# Nanobody design against an ArsR-type helix-turn-helix protein

A helical glutamate, flanked by further acidic residues and lying beside a small nonpolar patch, was the most distinctive residue of this site. The target was an HTH ArsR-type domain-containing protein from Bacillales, and the binder was a nanobody (VHH), numbered here sequentially rather than by an antibody scheme. All structures and statements about binding came from interface predictions, not measurements.

Target sequence: MDSLTIMEKQLKAVSDANRLKLLACLKQGEVCVCDLVDVLKVSQPAVSQQLRKLKEADIILERKKGTWKHYRLHEEQSPYIQAIIEELEPISYKHCGPTCSSQEGDD

Starting nanobody: EVQLVESGGGLVQAGGSLGLSCSASGLTFSSALMGWYRQAPGKQREFVARINSRGRIIYADTVKGRFTISRDNAKNTVYLQMNSLKPEDTAVYYCSSFTILEGTYWGQGTLVTVSS

Predicted complex (target, then binder):
């Protein structure tokens, strides 16, 4: 695959607001898919579809940790992708949110 | 583990100057995007300045021309020189770091109070 074809695929993969939000979350390190669902406030299949596009472009890595998939930024990034990631404000997220967490504050 | 330790905060009169520093450990500092953010009471944290590993610098419009970010890779330290300070610059100032490998880290913050 020539360098322009690789660049086109990667630029298309980041050319979306939701995928940029996912990358901004991943600036903090490895994140469980459930926490990424809370950031976009859409269904888990919709988040997984977006993550697949980033993974297929070699921008993020997936690993299974227990029963859940986790995602992190690829360790080596093209300079133009790294520049885009650096421009993103990191997004803090609440771990699964109070309404989705078994840690509701009644105890 | 990555640790960021800010210093240099304090009380200063409007129009004065103050220099902050942030010492970093546990990361490859020469590859890091380093930055400063601030948070005033009751407000969201806001971007102030950042400097990447190649020396590219970006400032928030509210501080441009008054603040200067710099880095010393030999000392694993990033600096924020703040001149012409205004009461609205009063905030807790946080150092940040980002690398692809380590992710994003924040310091504990240092308080800057600018009195009128």
């Amino acid at each position: 695959m020539d360098s322009l074809t690789i660049m086109e695929k990667q630029l298309k993969a980041v050319s979306d607001a939701n995928r940029l939000k996912l990358l901004a979350c991943l600036k903090q390190g490895e994140v469980c898919v459930c926490d990424l669902v809370d950031v976009l406030k859409v269904s888990q299949p919709a988040v997984s579809q977006q993550l697949r596009k980033l993974k297929e472009a070699d921008i993020i890595l997936e690993r299974k940790k227990g029963t859940w998939k986790h995602y992190r930024l690829h360790e080596e990034q093209s300079p133009y992708i790294q520049a885009i990631i650096e421009e993103l404000e990191p997004i803090s997220y609440k771990h699964c949110g109070p309404t989705c967490s078994s840690q509701e504050g009644d105890d | 583990e990555v640790q960021l330790v800010e210093s240099g905060g304090g009380l200063v009169q409007a129009g004065g100057s103050l220099g902050l520093s942030c010492s970093a450990s546990g990361l490859t500092f020469s590859s890091a995007l380093m930055g400063w953010y601030r948070q005033a009471p009751g407000k969201q944290r806001e971007f102030v300045a950042r400097i990447n590993s190649r020396g590219r610098i970006i400032y928030a419009d509210t501080v441009k021309g008054r603040f200067t970010i710099s880095r010393d890779n030999a000392k694993n330290t990033v600096y924020l020189q703040m001149n012409s300070l205004k009461p609205e610059d009063t905030a807790v100032y946080y150092c940040s770091s980002f690398t692809i490998l380590e992710g994003t880290y924040w310091g504990q913050g240092t308080l800057v109070t600018v009195s009128s």

That glutamate, Glu86, initially lay against the binder's Leu33 and Phe98. Binder Arg50 and Arg56 formed salt bridges with target Glu87, while Arg50 and Tyr37 engaged target Glu89. The binder's CDR3 covered the target's Lys27, Leu73 and Ile85. Each variant was built on, and compared with, the working design, the best one up to that point.

(1) With lysine in place of Thr104 in CDR3, the modelled interface deteriorated sharply. Threonine had hydrogen-bonded to the backbone of target Lys27 through both its main chain and its side chain, and had rested against Pro90. The variant could not be placed reliably on the target. Lysine lacks the short-range hydroxyl and may also have been repelled by Lys27.

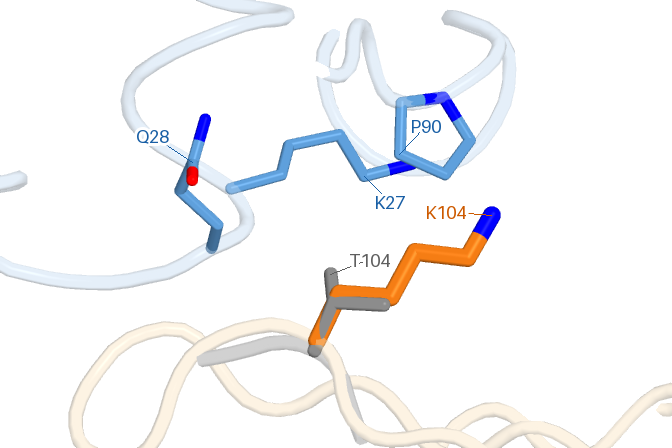
Lysine in place of Thr104, overlaid on the earlier pose near Lys27, Gln28 and Pro90, with the old side chain gray, the new one orange and target residues blue. Throughout, dashed lines are the polar contacts of just the one model drawn; the discussion ignores those that don't recur across predictions.

(2) Serine in place of Phe98 in CDR3 ranked far worse. The ring had lain against target Lys27, Leu73, Ile85 and Glu86, and without it no dependable binding mode emerged. A small polar side chain probably left this largely nonpolar surface uncovered.

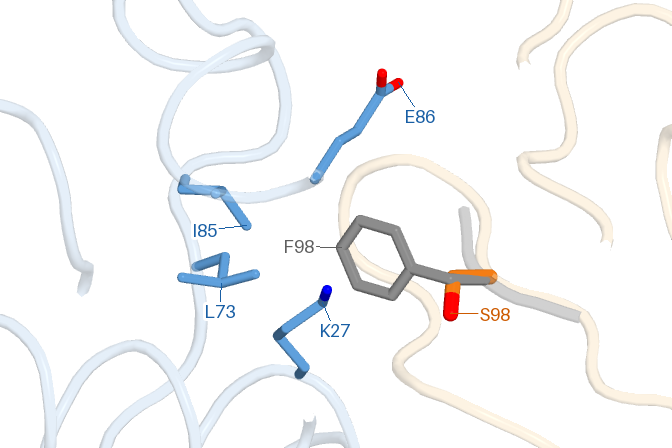
Serine in place of Phe98, overlaid on the earlier pose beside target Lys27, Leu73, Ile85 and Glu86.

(3) Leucine in place of Ile100 in CDR3 was computed to be favorable. It kept isoleucine's contacts with target Leu73, Glu75 and Gln77 and also reached Glu76 and Gln82. Branching farther from the backbone may have suited this loop in this setting. Leu100 entered the working design.

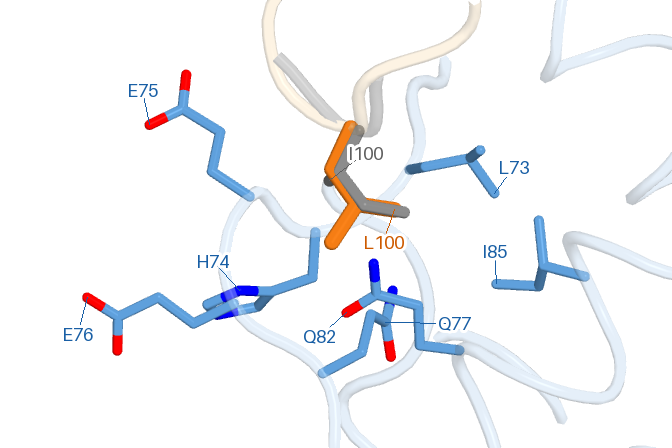
Leucine in place of Ile100, with target Leu73, Glu75, Glu76, Gln77 and Gln82.

(4) Isoleucine in place of Leu33 in CDR1 was computed to be strongly unfavorable. Both side chains lay against target Glu86, and binder Phe47 gained a contact with Glu89, so the contacts did not explain the loss.

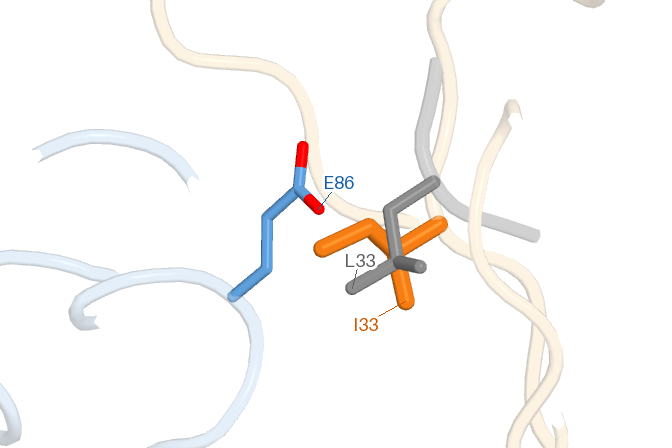
Isoleucine in place of Leu33, next to target Glu86.

(5) Tryptophan in place of Leu100 ranked much worse. It retained target Leu73, Gln77 and Gln82 and reached Ile85, but gave up Glu75 and Glu76. Binder Phe98 lost Ile85 and binder Leu101 lost Glu75, although Phe47 gained Glu89. The bulky indole seemed to gain ground at its neighbors' expense.

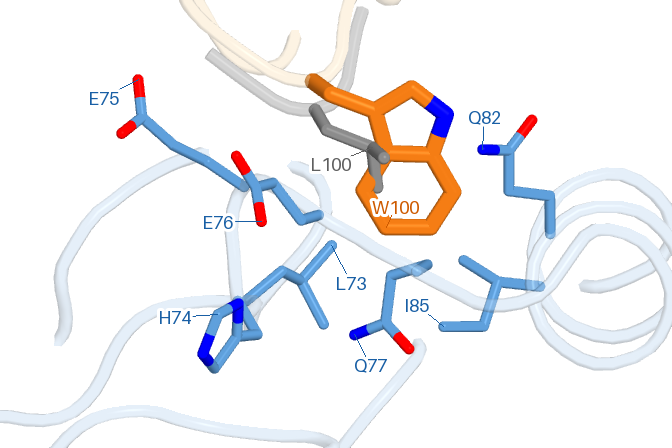
Tryptophan in place of Leu100, among target Leu73, Glu75, Gln77, Gln82 and Ile85.

(6) With aspartate in place of Thr28, arginine in place of Phe98 and serine in place of Thr104, the modelled interface deteriorated greatly, leaving the binder's placement uncertain. Thr28 in CDR1 had made no lasting target contact, whereas Phe98 and Thr104 had both engaged target Lys27. A charge facing target Leu73 and Ile85 was a plausible cause, but the mutations were not separated.

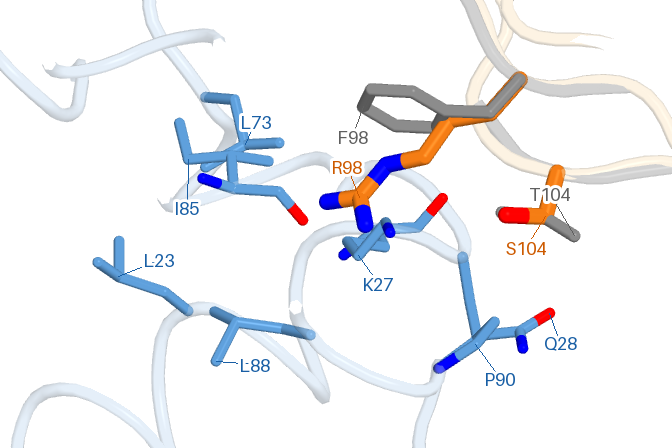
Arginine in place of Phe98 and serine in place of Thr104, overlaid on the earlier pose near target Lys27, Leu73, Ile85 and Pro90.

(7) Serine in place of Asn52 in CDR2 ranked worse. Asparagine had hydrogen-bonded to target Glu86, which serine only grazed. Binder Phe98 picked up a contact with Glu86, but that apparently did not make up for a side chain offering neither the bond nor much packing.

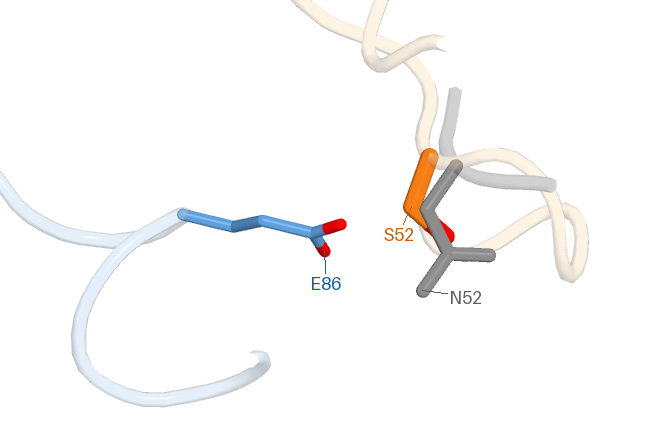
Serine in place of Asn52, near target Glu86.

(8) Histidine in place of Phe98 was computed to be highly unfavorable. The packing against target Lys27, Leu73 and Ile85 gave way to an unresolved binding mode. Taken with variant 2, this suggested that the patch needed a large nonpolar face, which a smaller, polar ring could not supply.

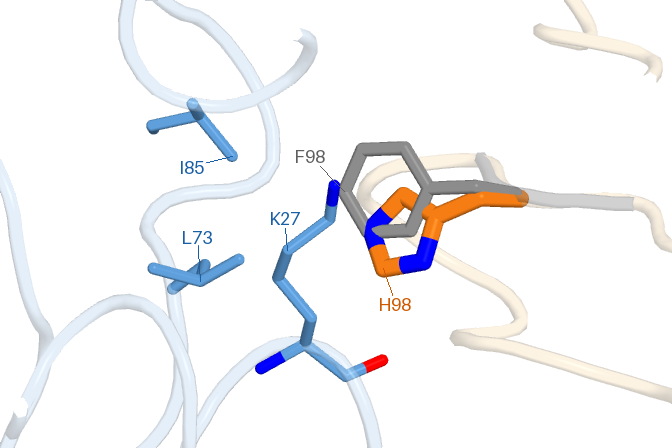
Histidine in place of Phe98, overlaid on the earlier pose with target Lys27, Leu73 and Ile85.

(9) Methionine in place of Leu33, lysine in place of Arg50 and tyrosine in place of Thr104 together ranked far worse. The original residues had, respectively, leaned on target Glu86, formed a salt bridge from CDR2 to Glu87 and bonded to the Lys27 backbone. No trustworthy complex was predicted, and no single mutation could be blamed.

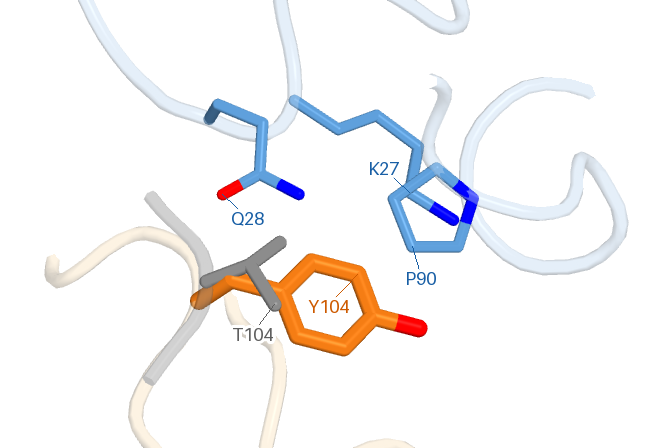
Tyrosine in place of Thr104, with target Lys27, Gln28 and Pro90.

(10) With serine in place of Leu33, valine in place of Asn52 and lysine in place of Leu101, the modelled interface improved. Ser33 still touched target Glu86, and Val52 packed against it where asparagine had hydrogen-bonded. Binder Ser53 now bonded to Glu86 through both backbone and side chain, perhaps because the smaller residue at 33 made room. Lys101 in CDR3 kept the contact with target Glu75, adding a complementary charge but no salt bridge. Binder Arg56 gained packing against Glu87, while Arg50 lost its salt bridge there and Leu100 lost Leu73. All three mutations were carried forward, their individual contributions unknown.

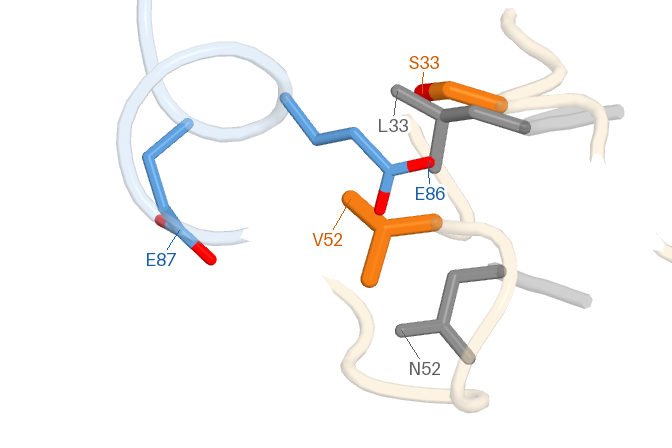
Valine in place of Asn52 and serine in place of Leu33, beside target Glu86 and Glu87.

(11) Arginine in place of Ser53, tyrosine in place of Phe98 and tyrosine in place of Gly103 were jointly computed to be very unfavorable, with no reliable placement. Ser53 had bonded to target Glu86, Phe98 had covered the nonpolar patch, and Gly103 had skimmed target Lys27, Gln28 and Gly29. Each mutation added bulk, so crowding at any of these positions was possible.

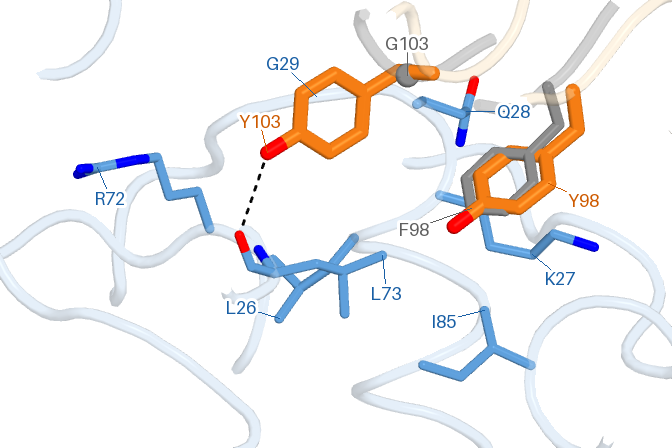
Tyrosines in place of Phe98 and Gly103, near target Lys27, Gln28, Gly29, Leu73 and Ile85.

(12) Asparagine in place of Ser53, histidine in place of Arg56 and histidine in place of Leu100 made the modelled interface deteriorate severely, and its geometry became uncertain. The set altered the hydrogen-bond donor to target Glu86, the salt-bridge partner of Glu87 and the packing along Glu75, Gln77 and Gln82. Histidine, shorter than arginine and mostly neutral, was unlikely to sustain that bridge, though its effect was not isolated.

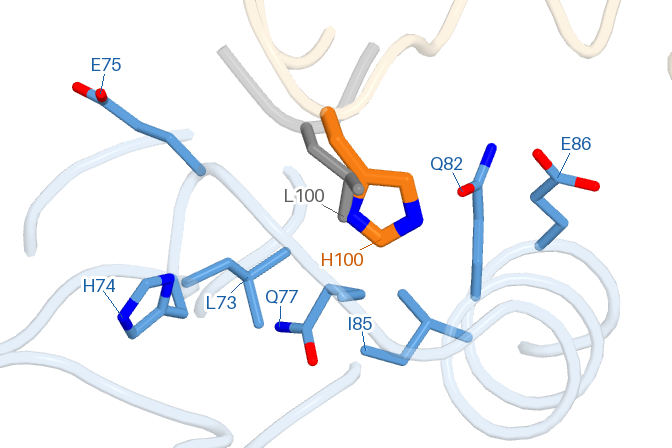
Histidine in place of Leu100, with target Leu73, Glu75, Gln77 and Gln82.

(13) Phenylalanine in place of Ser53 in CDR2 ranked much worse. Both hydrogen bonds to target Glu86 disappeared, and the ring lay against Gln82 instead. Binder Ser33 lost Glu86 and Arg56 lost its packing on Glu87, although Leu100 regained Leu73. A small hydroxyl side chain probably let this loop approach the carboxylate closely.

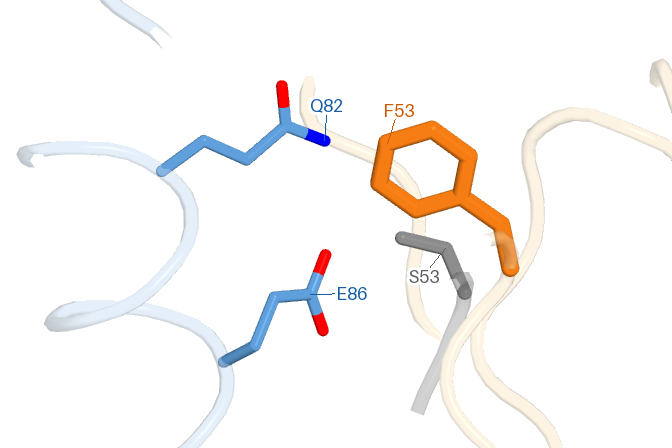
Phenylalanine in place of Ser53, near target Gln82 and Glu86.

(14) Isoleucine in place of Leu100 left the modelled interface essentially unchanged. It kept target Glu75, Gln77 and Gln82 and added Ile85, while binder Lys101 lost Glu75. Leucine stayed in the working design, but its advantage in variant 3 seemed to depend on the surrounding sequence.

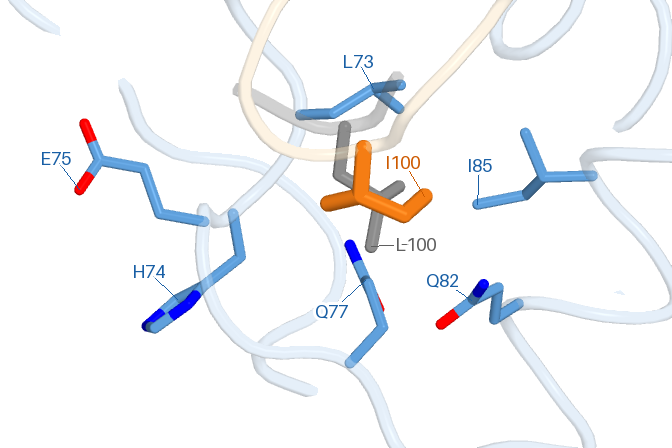
Isoleucine in place of Leu100, among target Glu75, Gln77, Gln82 and Ile85.

(15) Threonine in place of Ile58 in CDR2 ranked better. Both residues merely brushed target Glu87, so the contacts offered no explanation. A smaller, more polar residue may have suited the acidic rim. Thr58 joined the working design.

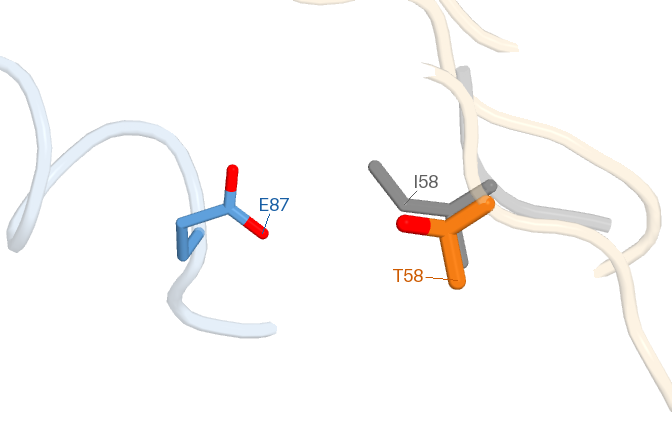
Threonine in place of Ile58, near target Glu87.

(16) Glycines in place of Arg50 and Leu100, with tyrosine in place of Thr104, were computed to be strongly unfavorable and yielded no credible complex. Arg50 had bonded to the backbone of target Glu87 and formed a salt bridge with Glu89. Leu100 had lain along Glu75, Gln77 and Gln82, and Thr104 had held the Lys27 backbone. Any of these side-chain losses could have contributed.

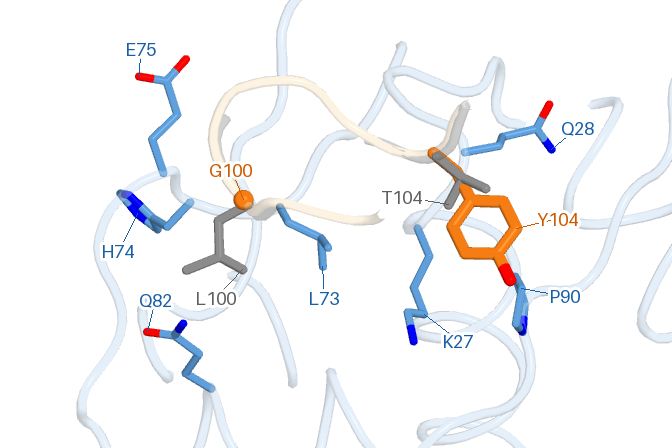
Glycine in place of Leu100 and tyrosine in place of Thr104, overlaid on the earlier pose near target Lys27, Glu75, Gln82 and Pro90.

The best design overall was variant 15, carrying the mutations to Ser33, Val52, Thr58, Leu100 and Lys101. It ranked far better than the starting nanobody, and its interface was predicted with confidence.

Final nanobody: EVQLVESGGGLVQAGGSLGLSCSASGLTFSSASMGWYRQAPGKQREFVARIVSRGRITYADTVKGRFTISRDNAKNTVYLQMNSLKPEDTAVYYCSSFTLKEGTYWGQGTLVTVSS

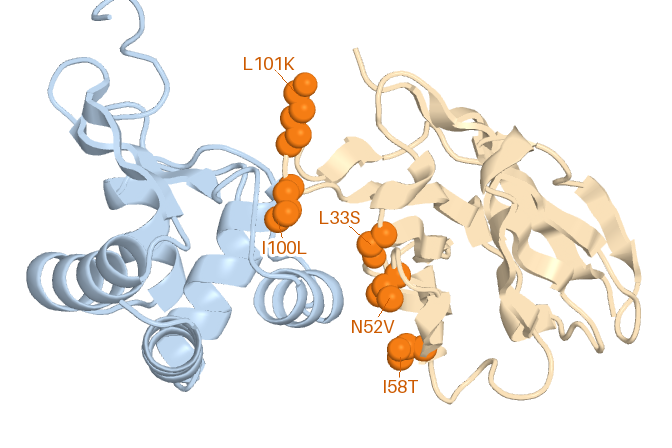
The final complex, with the target pale blue, the binder pale orange and side chains differing from the start as orange spheres.

For this target, the predictions favored a nonpolar ring, Phe98, over target Leu73 and Ile85, and a short hydroxyl residue, Thr104, at the Lys27 backbone. Target Glu86 was best served by Ser53 as a hydrogen-bond donor, with Ser33 and Val52 alongside. Binder Arg56 paired with Glu87, and Arg50 and Tyr37 with Glu89, although none of these was mutated alone. Position 100 suited a medium aliphatic side chain, and position 58 preferred threonine to isoleucine. The predictions argued against small or polar residues at 98, lysine at 104, bulky aromatics at 53 or 100, and, in the backgrounds tested, isoleucine at 33 or serine at 52.